Client: An isoleucine on a target helix sits right under the nanobody's CDR3. What surrounds it in this DUF3139 domain-containing protein from Bacillaceae?

Target: MKKKVVKILLVMSVGMNAYWLVKHYAFDRMYDPDEKEQIILNEMIQRTIESKDYQEIAKTKDIKAIESSMDKNKGGRYPYYFNVSVRTTEGTYLFGCSDEQCTDIEKYGETYSIYQDEKPRLPLE

Starting nanobody: QVQLQESGGGLVQAGSSLRLACAATGSSFIINIMGWYRQAPGKQRGMVAIISSSGRTTYADSVKGRFTISRDNAKNTVYLQMNSLKPEDTATYYCHALLNRYGSGSVTAYFYWGQGTQVTVSS

Consultant: That is Ile45, numbering each chain sequentially. Beside it, CDR3 pairs backbone to backbone with a target strand at Ile66, Ser68 and Met70, while CDR2 meets the helix's Glu43 and Glu50. Every structure and outcome here is computed, and nothing is measured. Each round edits the best nanobody so far, called the reference.

Client: What do Tyr102Ala, Val107Ala and Thr108Ile do in CDR3?

Consultant: They are predicted to weaken binding. In the reference, Tyr102 hydrogen-bonds to target Asn42, Val107 rests against target Leu41 and Ile45, and Thr108 meets target Glu67. The variant has no reliable pose, but the alanines probably give up useful packing.

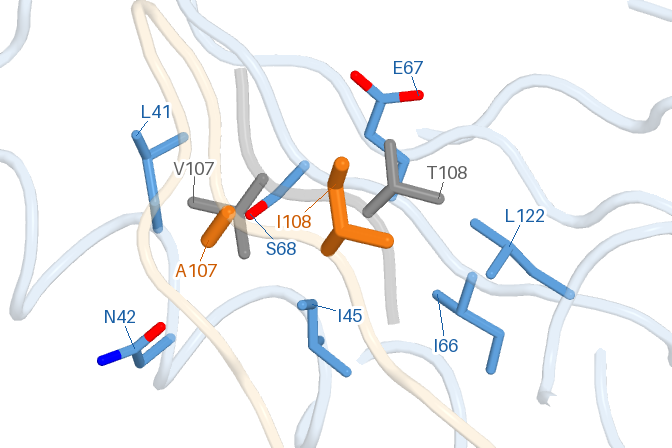
Val107Ala and Thr108Ile, with old side chains gray and new ones orange, near target Leu41, Ile45 and Glu67 in blue. Dashes in these pictures mark polar contacts in a single prediction; the text goes by what most predictions agree on, which may be fewer bonds.

Client: And Ile50Val, Leu98Ser and Gly105Trp?

Consultant: Predicted affinity is much lower. Ile50 in CDR2 originally touches target Ile49, Leu98 in CDR3 grazes the same hydrophobic patch, and Gly105 bonds to target Met70's backbone. The new placement is uncertain; the smaller residues may uncover the patch, or tryptophan may crowd the strand.

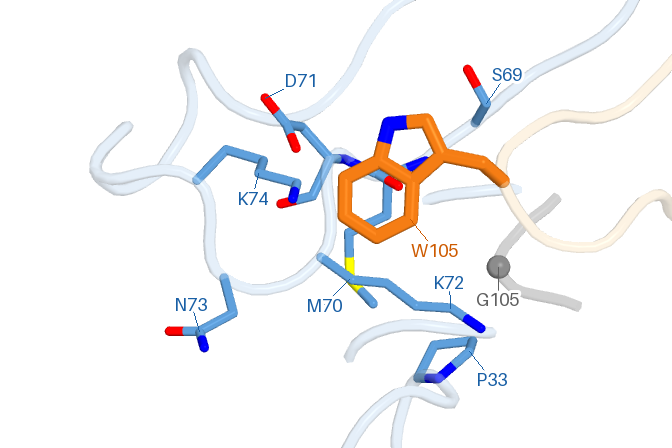
Gly105Trp, overlaid on the reference pose, near target Pro33, Ser69 and Met70.

Client: What about Asn32Lys in CDR1 with Leu98Tyr?

Consultant: The pair scores far below the reference. Both original residues only brush the target around Ile45. No dependable pose emerges, though longer side chains with charged or polar tips might fit poorly there.

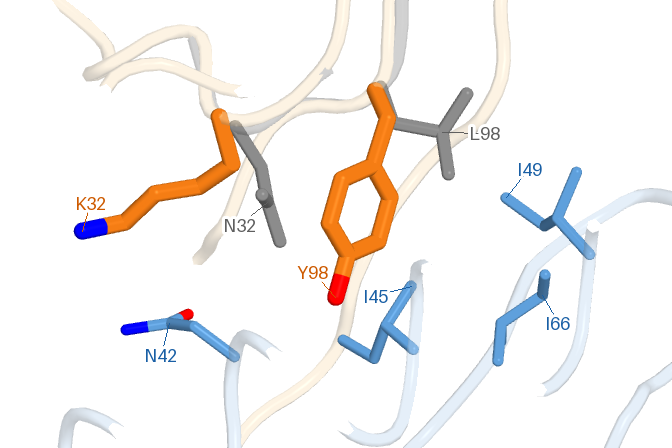
Leu98Tyr and Asn32Lys, overlaid on the reference pose, near target Asn42, Ile45 and Ile49.

Client: How do Thr58Tyr, Leu98Phe and Tyr110Arg fare?

Consultant: They are predicted to be very harmful. Thr58 in CDR2 starts with a hydrogen bond to target Glu50, and Tyr110 in CDR3 lies against target Ala65. Phenylalanine adds bulk near the target's isoleucines, but without a trustworthy pose the cause stays open.

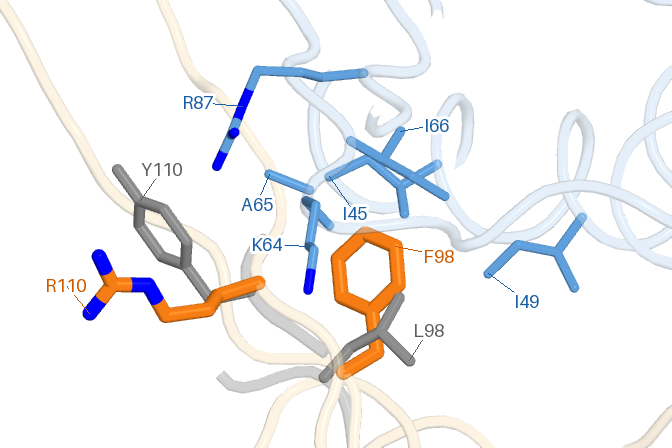
Tyr110Arg and Leu98Phe, overlaid on the reference pose, near target Ile49, Ala65 and Arg87.

Client: And Tyr110Arg with Thr58Leu?

Consultant: This also scores far below the reference. Leucine cannot make threonine's hydrogen bond, and arginine might be repelled by target Lys64 and Arg87. That is inference, since the variant cannot be placed reliably.

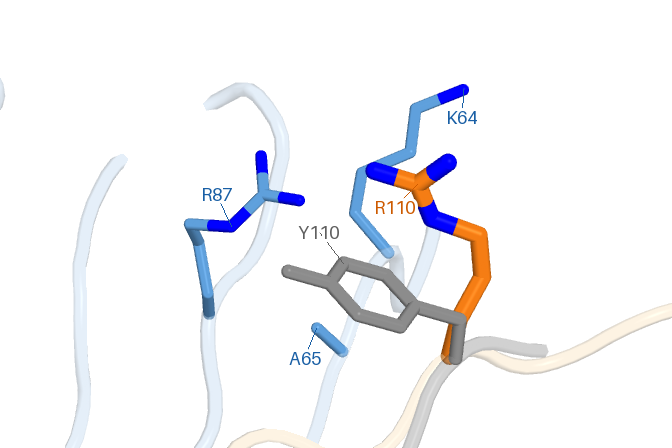
Tyr110Arg, overlaid on the reference pose, near target Lys64, Ala65 and Arg87.

Client: What happens with Gly105Phe and Phe111Arg?

Consultant: They are predicted to weaken binding greatly. Phe111 in CDR3 covers target Ile63, Ala65 and Ile66, a nonpolar surface unlikely to suit arginine. The loop may also need glycine's flexibility beside target Met70, though the new geometry is unresolved.

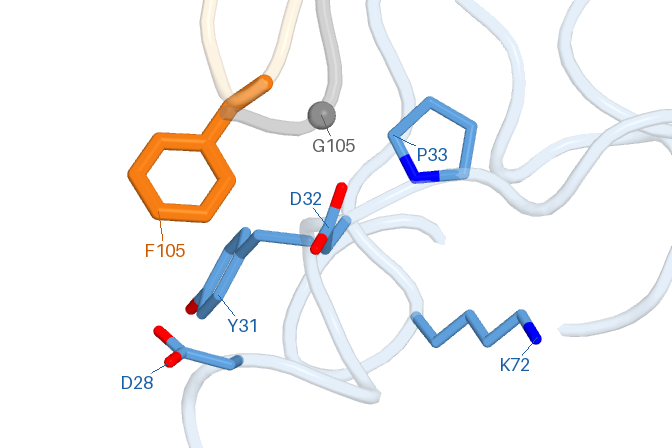
Gly105Phe near target Tyr31, Asp32 and Pro33.

Client: What about Ser104Pro and Phe111Leu?

Consultant: Predicted affinity is much higher, and this becomes the reference. Leu111 keeps phenylalanine's partners, Pro104 gives up serine's faint touch on target Asp32, and Ile33 in CDR1 gains contact with target Ile49. Leucine may fit more comfortably, and proline may stiffen CDR3, but neither effect is isolated.

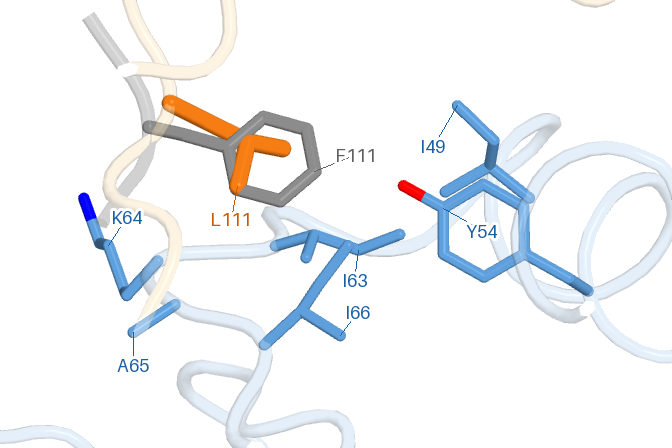
Phe111Leu near target Ile63, Ala65 and Ile66.

Client: How about Arg56Gly, Asn100Asp and Tyr110Phe?

Consultant: They score far below the new reference. Glycine loses the salt bridges from CDR2 to target Glu43 and Glu50, and the hydrogen bond to Gln46. In CDR3, Asp100 loses the bond to target Asn42, while Phe110 keeps target Ala65 but leaves Leu124. The missing polar contacts are the likeliest cause.

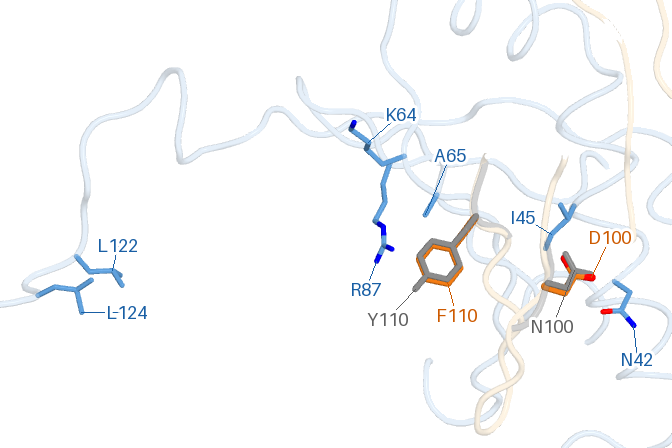
Tyr110Phe and Asn100Asp near target Asn42, Ala65 and Leu124.

Client: And Ser52Gln with Ala109Asn?

Consultant: Predicted affinity is far lower. Ser52 in CDR2 only skims target Gln46, whereas Ala109 in CDR3 tucks against target Ile45 and pairs with Ile66's backbone. No firm pose results; asparagine may be too large and polar for that spot.

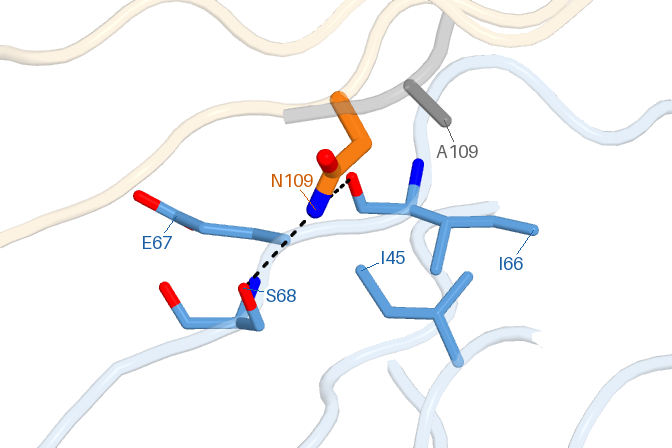
Ala109Asn near target Ile45 and Ile66.

Client: What do Asn100Lys and Thr108Trp do?

Consultant: They are predicted to weaken binding sharply. Lys100 still bonds to target Asn42 and reaches Ile45, and Trp108 leans on target Ala65 and Glu67, which threonine only grazes. However, Gly105 loses its bond to target Met70, and Ile33 leaves target Ile49. The added bulk may disturb the wider fit.

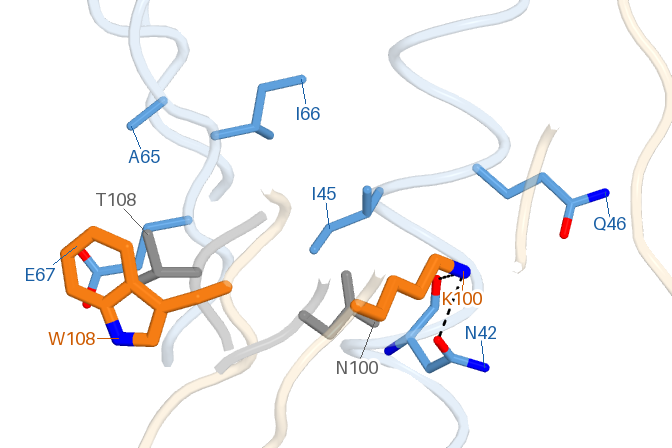
Thr108Trp and Asn100Lys near target Asn42, Ala65 and Glu67.

Client: What about Ile33Gln and Leu98Trp?

Consultant: This round scores far below the reference. Tryptophan extends beyond target Ile49 onto Ile63, Ala65 and Ile66, apparently displacing binder Leu111, which loses its hold on the isoleucines. Gln33 no longer packs against target Gln46, and Thr58's bond to target Glu50 disappears.

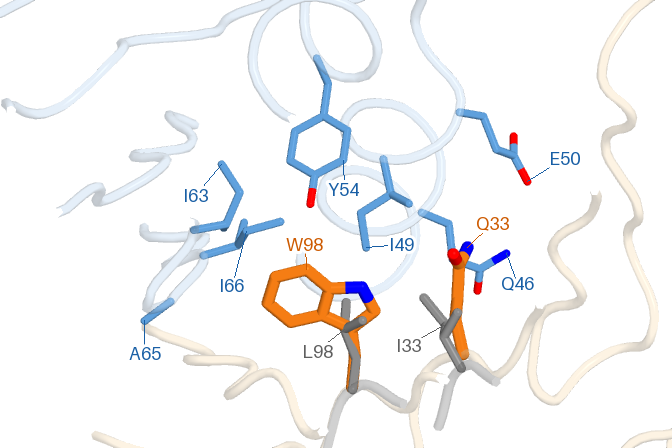
Leu98Trp and Ile33Gln near target Gln46, Ile49, Ile63 and Ile66.

Client: And Ser106Gly, Ala109Pro and Tyr112Val in CDR3?

Consultant: The set is predicted to be very harmful. Ser106 normally meets target Ser69, and Tyr112 hardly reaches target Leu124. The pose is uncertain, but proline lacks a backbone NH and could disrupt pairing with target Ile66.

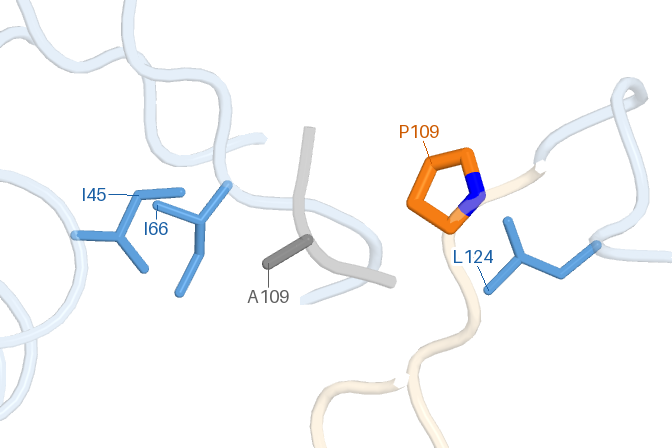
Ala109Pro, overlaid on the reference pose, near target Ile45 and Ile66.

Client: How do Ile33Arg, Tyr102Met and Thr108Leu compare?

Consultant: Predicted affinity is much lower. In this reference, binder Tyr102 and Thr108 make only glancing contact, while Ile33 sits against target Gln46 and Ile49. A long, charged arginine may suit that surface poorly, though no credible pose confirms it.

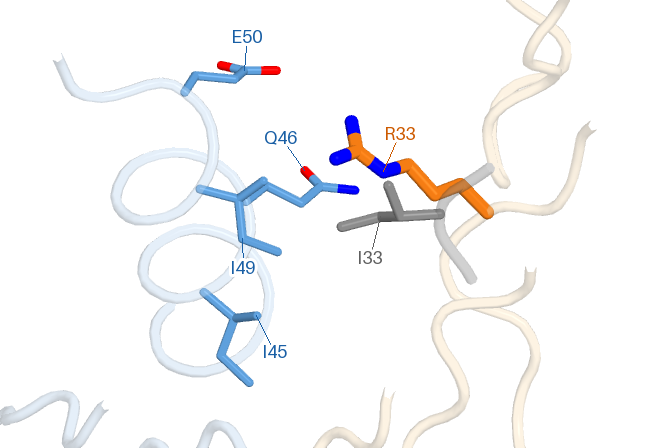
Ile33Arg near target Gln46, Ile49 and Glu50.

Client: What if Ile33Arg comes with Thr58Ser and Ser106Thr?

Consultant: That too scores far below the reference. Arg33 trades packing for a hydrogen bond to target Gln46, Ser58 loses target Glu50, and Thr106 keeps target Ser69. The nanobody shifts, perhaps to accommodate arginine, separating its Ile50 from target Ile49 and its framework Gln44 from target Lys59.

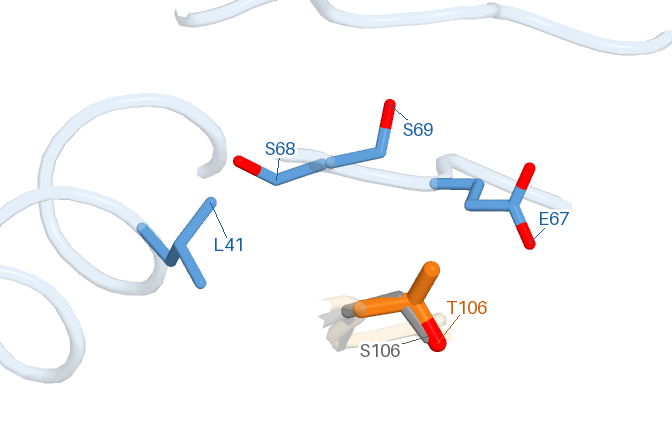
Ser106Thr near target Glu67, Ser68 and Ser69.

Client: What comes of Ser52Met, Arg56Tyr and Ala109Thr?

Consultant: Predicted affinity is far lower. Tyrosine cannot replace arginine's salt bridges to target Glu43 and Glu50, and branched threonine may crowd target Ile45 where alanine fits. Both are inferences, as the variant's placement is unclear.

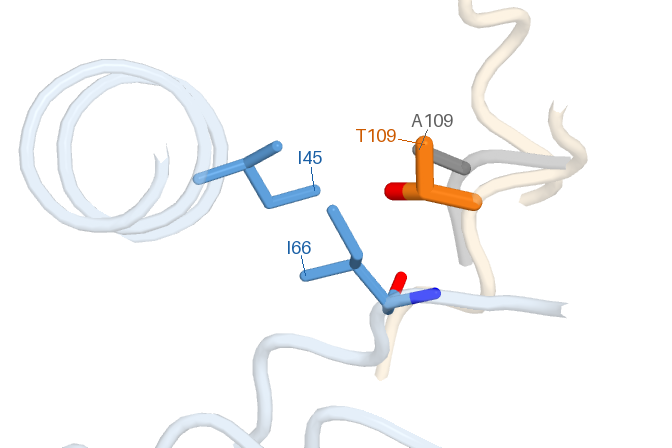
Ala109Thr, overlaid on the reference pose, near target Ile45 and Ile66.

Client: And Thr58Ser, Leu99Glu and Tyr110Phe?

Consultant: They are predicted to strengthen binding, and all carry forward into the reference. Ser58 touches target Glu50 without the hydrogen bond, Phe110 keeps target Ala65 but not Leu124, and Ile33 loses target Ile49. CDR3 position 99 has no stable target contact before or after. The contacts do not explain this gain.

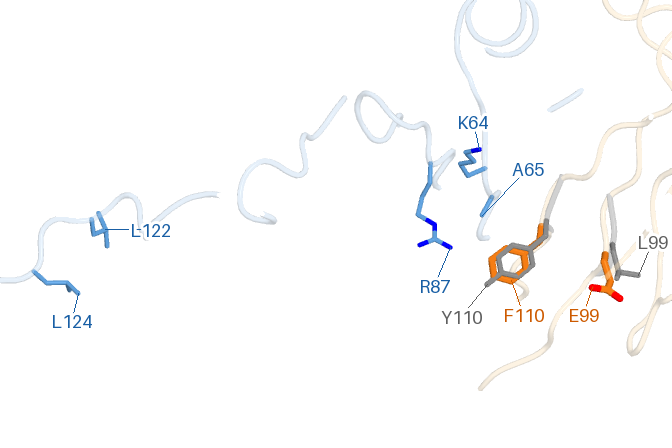
Tyr110Phe and Leu99Glu, shown with target Lys64, Ala65, Arg87 and Leu124.

Client: What about Asn32Ala with Leu111Phe?

Consultant: The pair scores far below the reference. Ala32 gives up a light touch on target Asn42. Phe111 keeps target Ile63 and Ile66 but loses leucine's packing against Lys64 and Ala65, and its backbone bond to Lys64. The smaller leucine probably lets CDR3 lie closer to the strand, though the two edits are not separated.

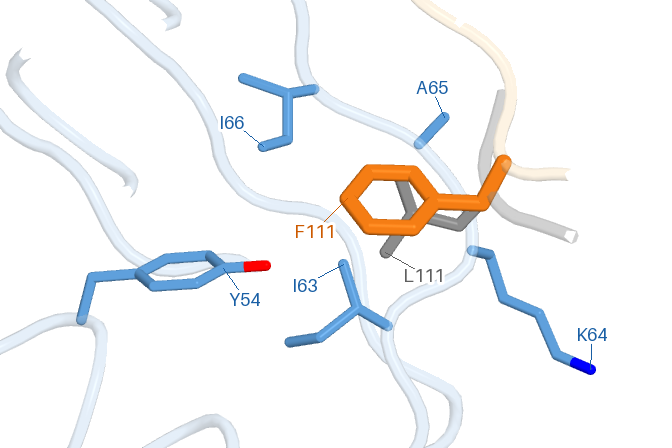
Leu111Phe near target Ile63, Lys64, Ala65 and Ile66.

Client: Which design is best overall?

Consultant: The one carrying Thr58Ser, Leu99Glu, Ser104Pro, Tyr110Phe and Phe111Leu. It scores far above the start, and its interface is predicted with confidence.

Final nanobody: QVQLQESGGGLVQAGSSLRLACAATGSSFIINIMGWYRQAPGKQRGMVAIISSSGRTSYADSVKGRFTISRDNAKNTVYLQMNSLKPEDTATYYCHALENRYGPGSVTAFLYWGQGTQVTVSS

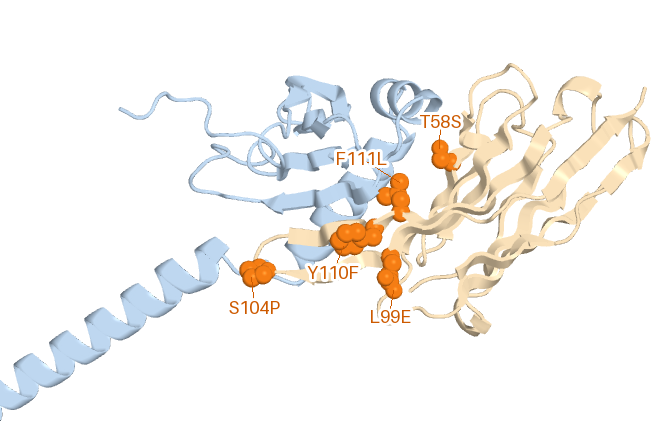
The final complex, with the target pale blue, the nanobody pale orange and the side chains that differ from the start as orange spheres.

Client: So what does this target want from a binder?

Consultant: The predictions favor a CDR3 that pairs with the target strand through the backbones of binder Gly105, Val107, Ala109 and Leu111. That seems to call for glycine at 105, compact nonpolar side chains at 107 and 109 over target Ile45, and leucine at 111 over target Ile63 and Ile66. Along the helix, they favor aliphatic residues at binder 33, 50 and 98 around target Gln46 and Ile49, arginine at 56 between target Glu43 and Glu50, and a small hydroxyl side chain at 58. Binder Asn100 and Tyr102 supply hydrogen bonds to target Asn42.

They disfavor aromatic bulk at binder 98 or 105, anything larger than alanine at 109, and arginine at 33, 110 or 111. Since every round combines edits, each of these preferences remains an inference.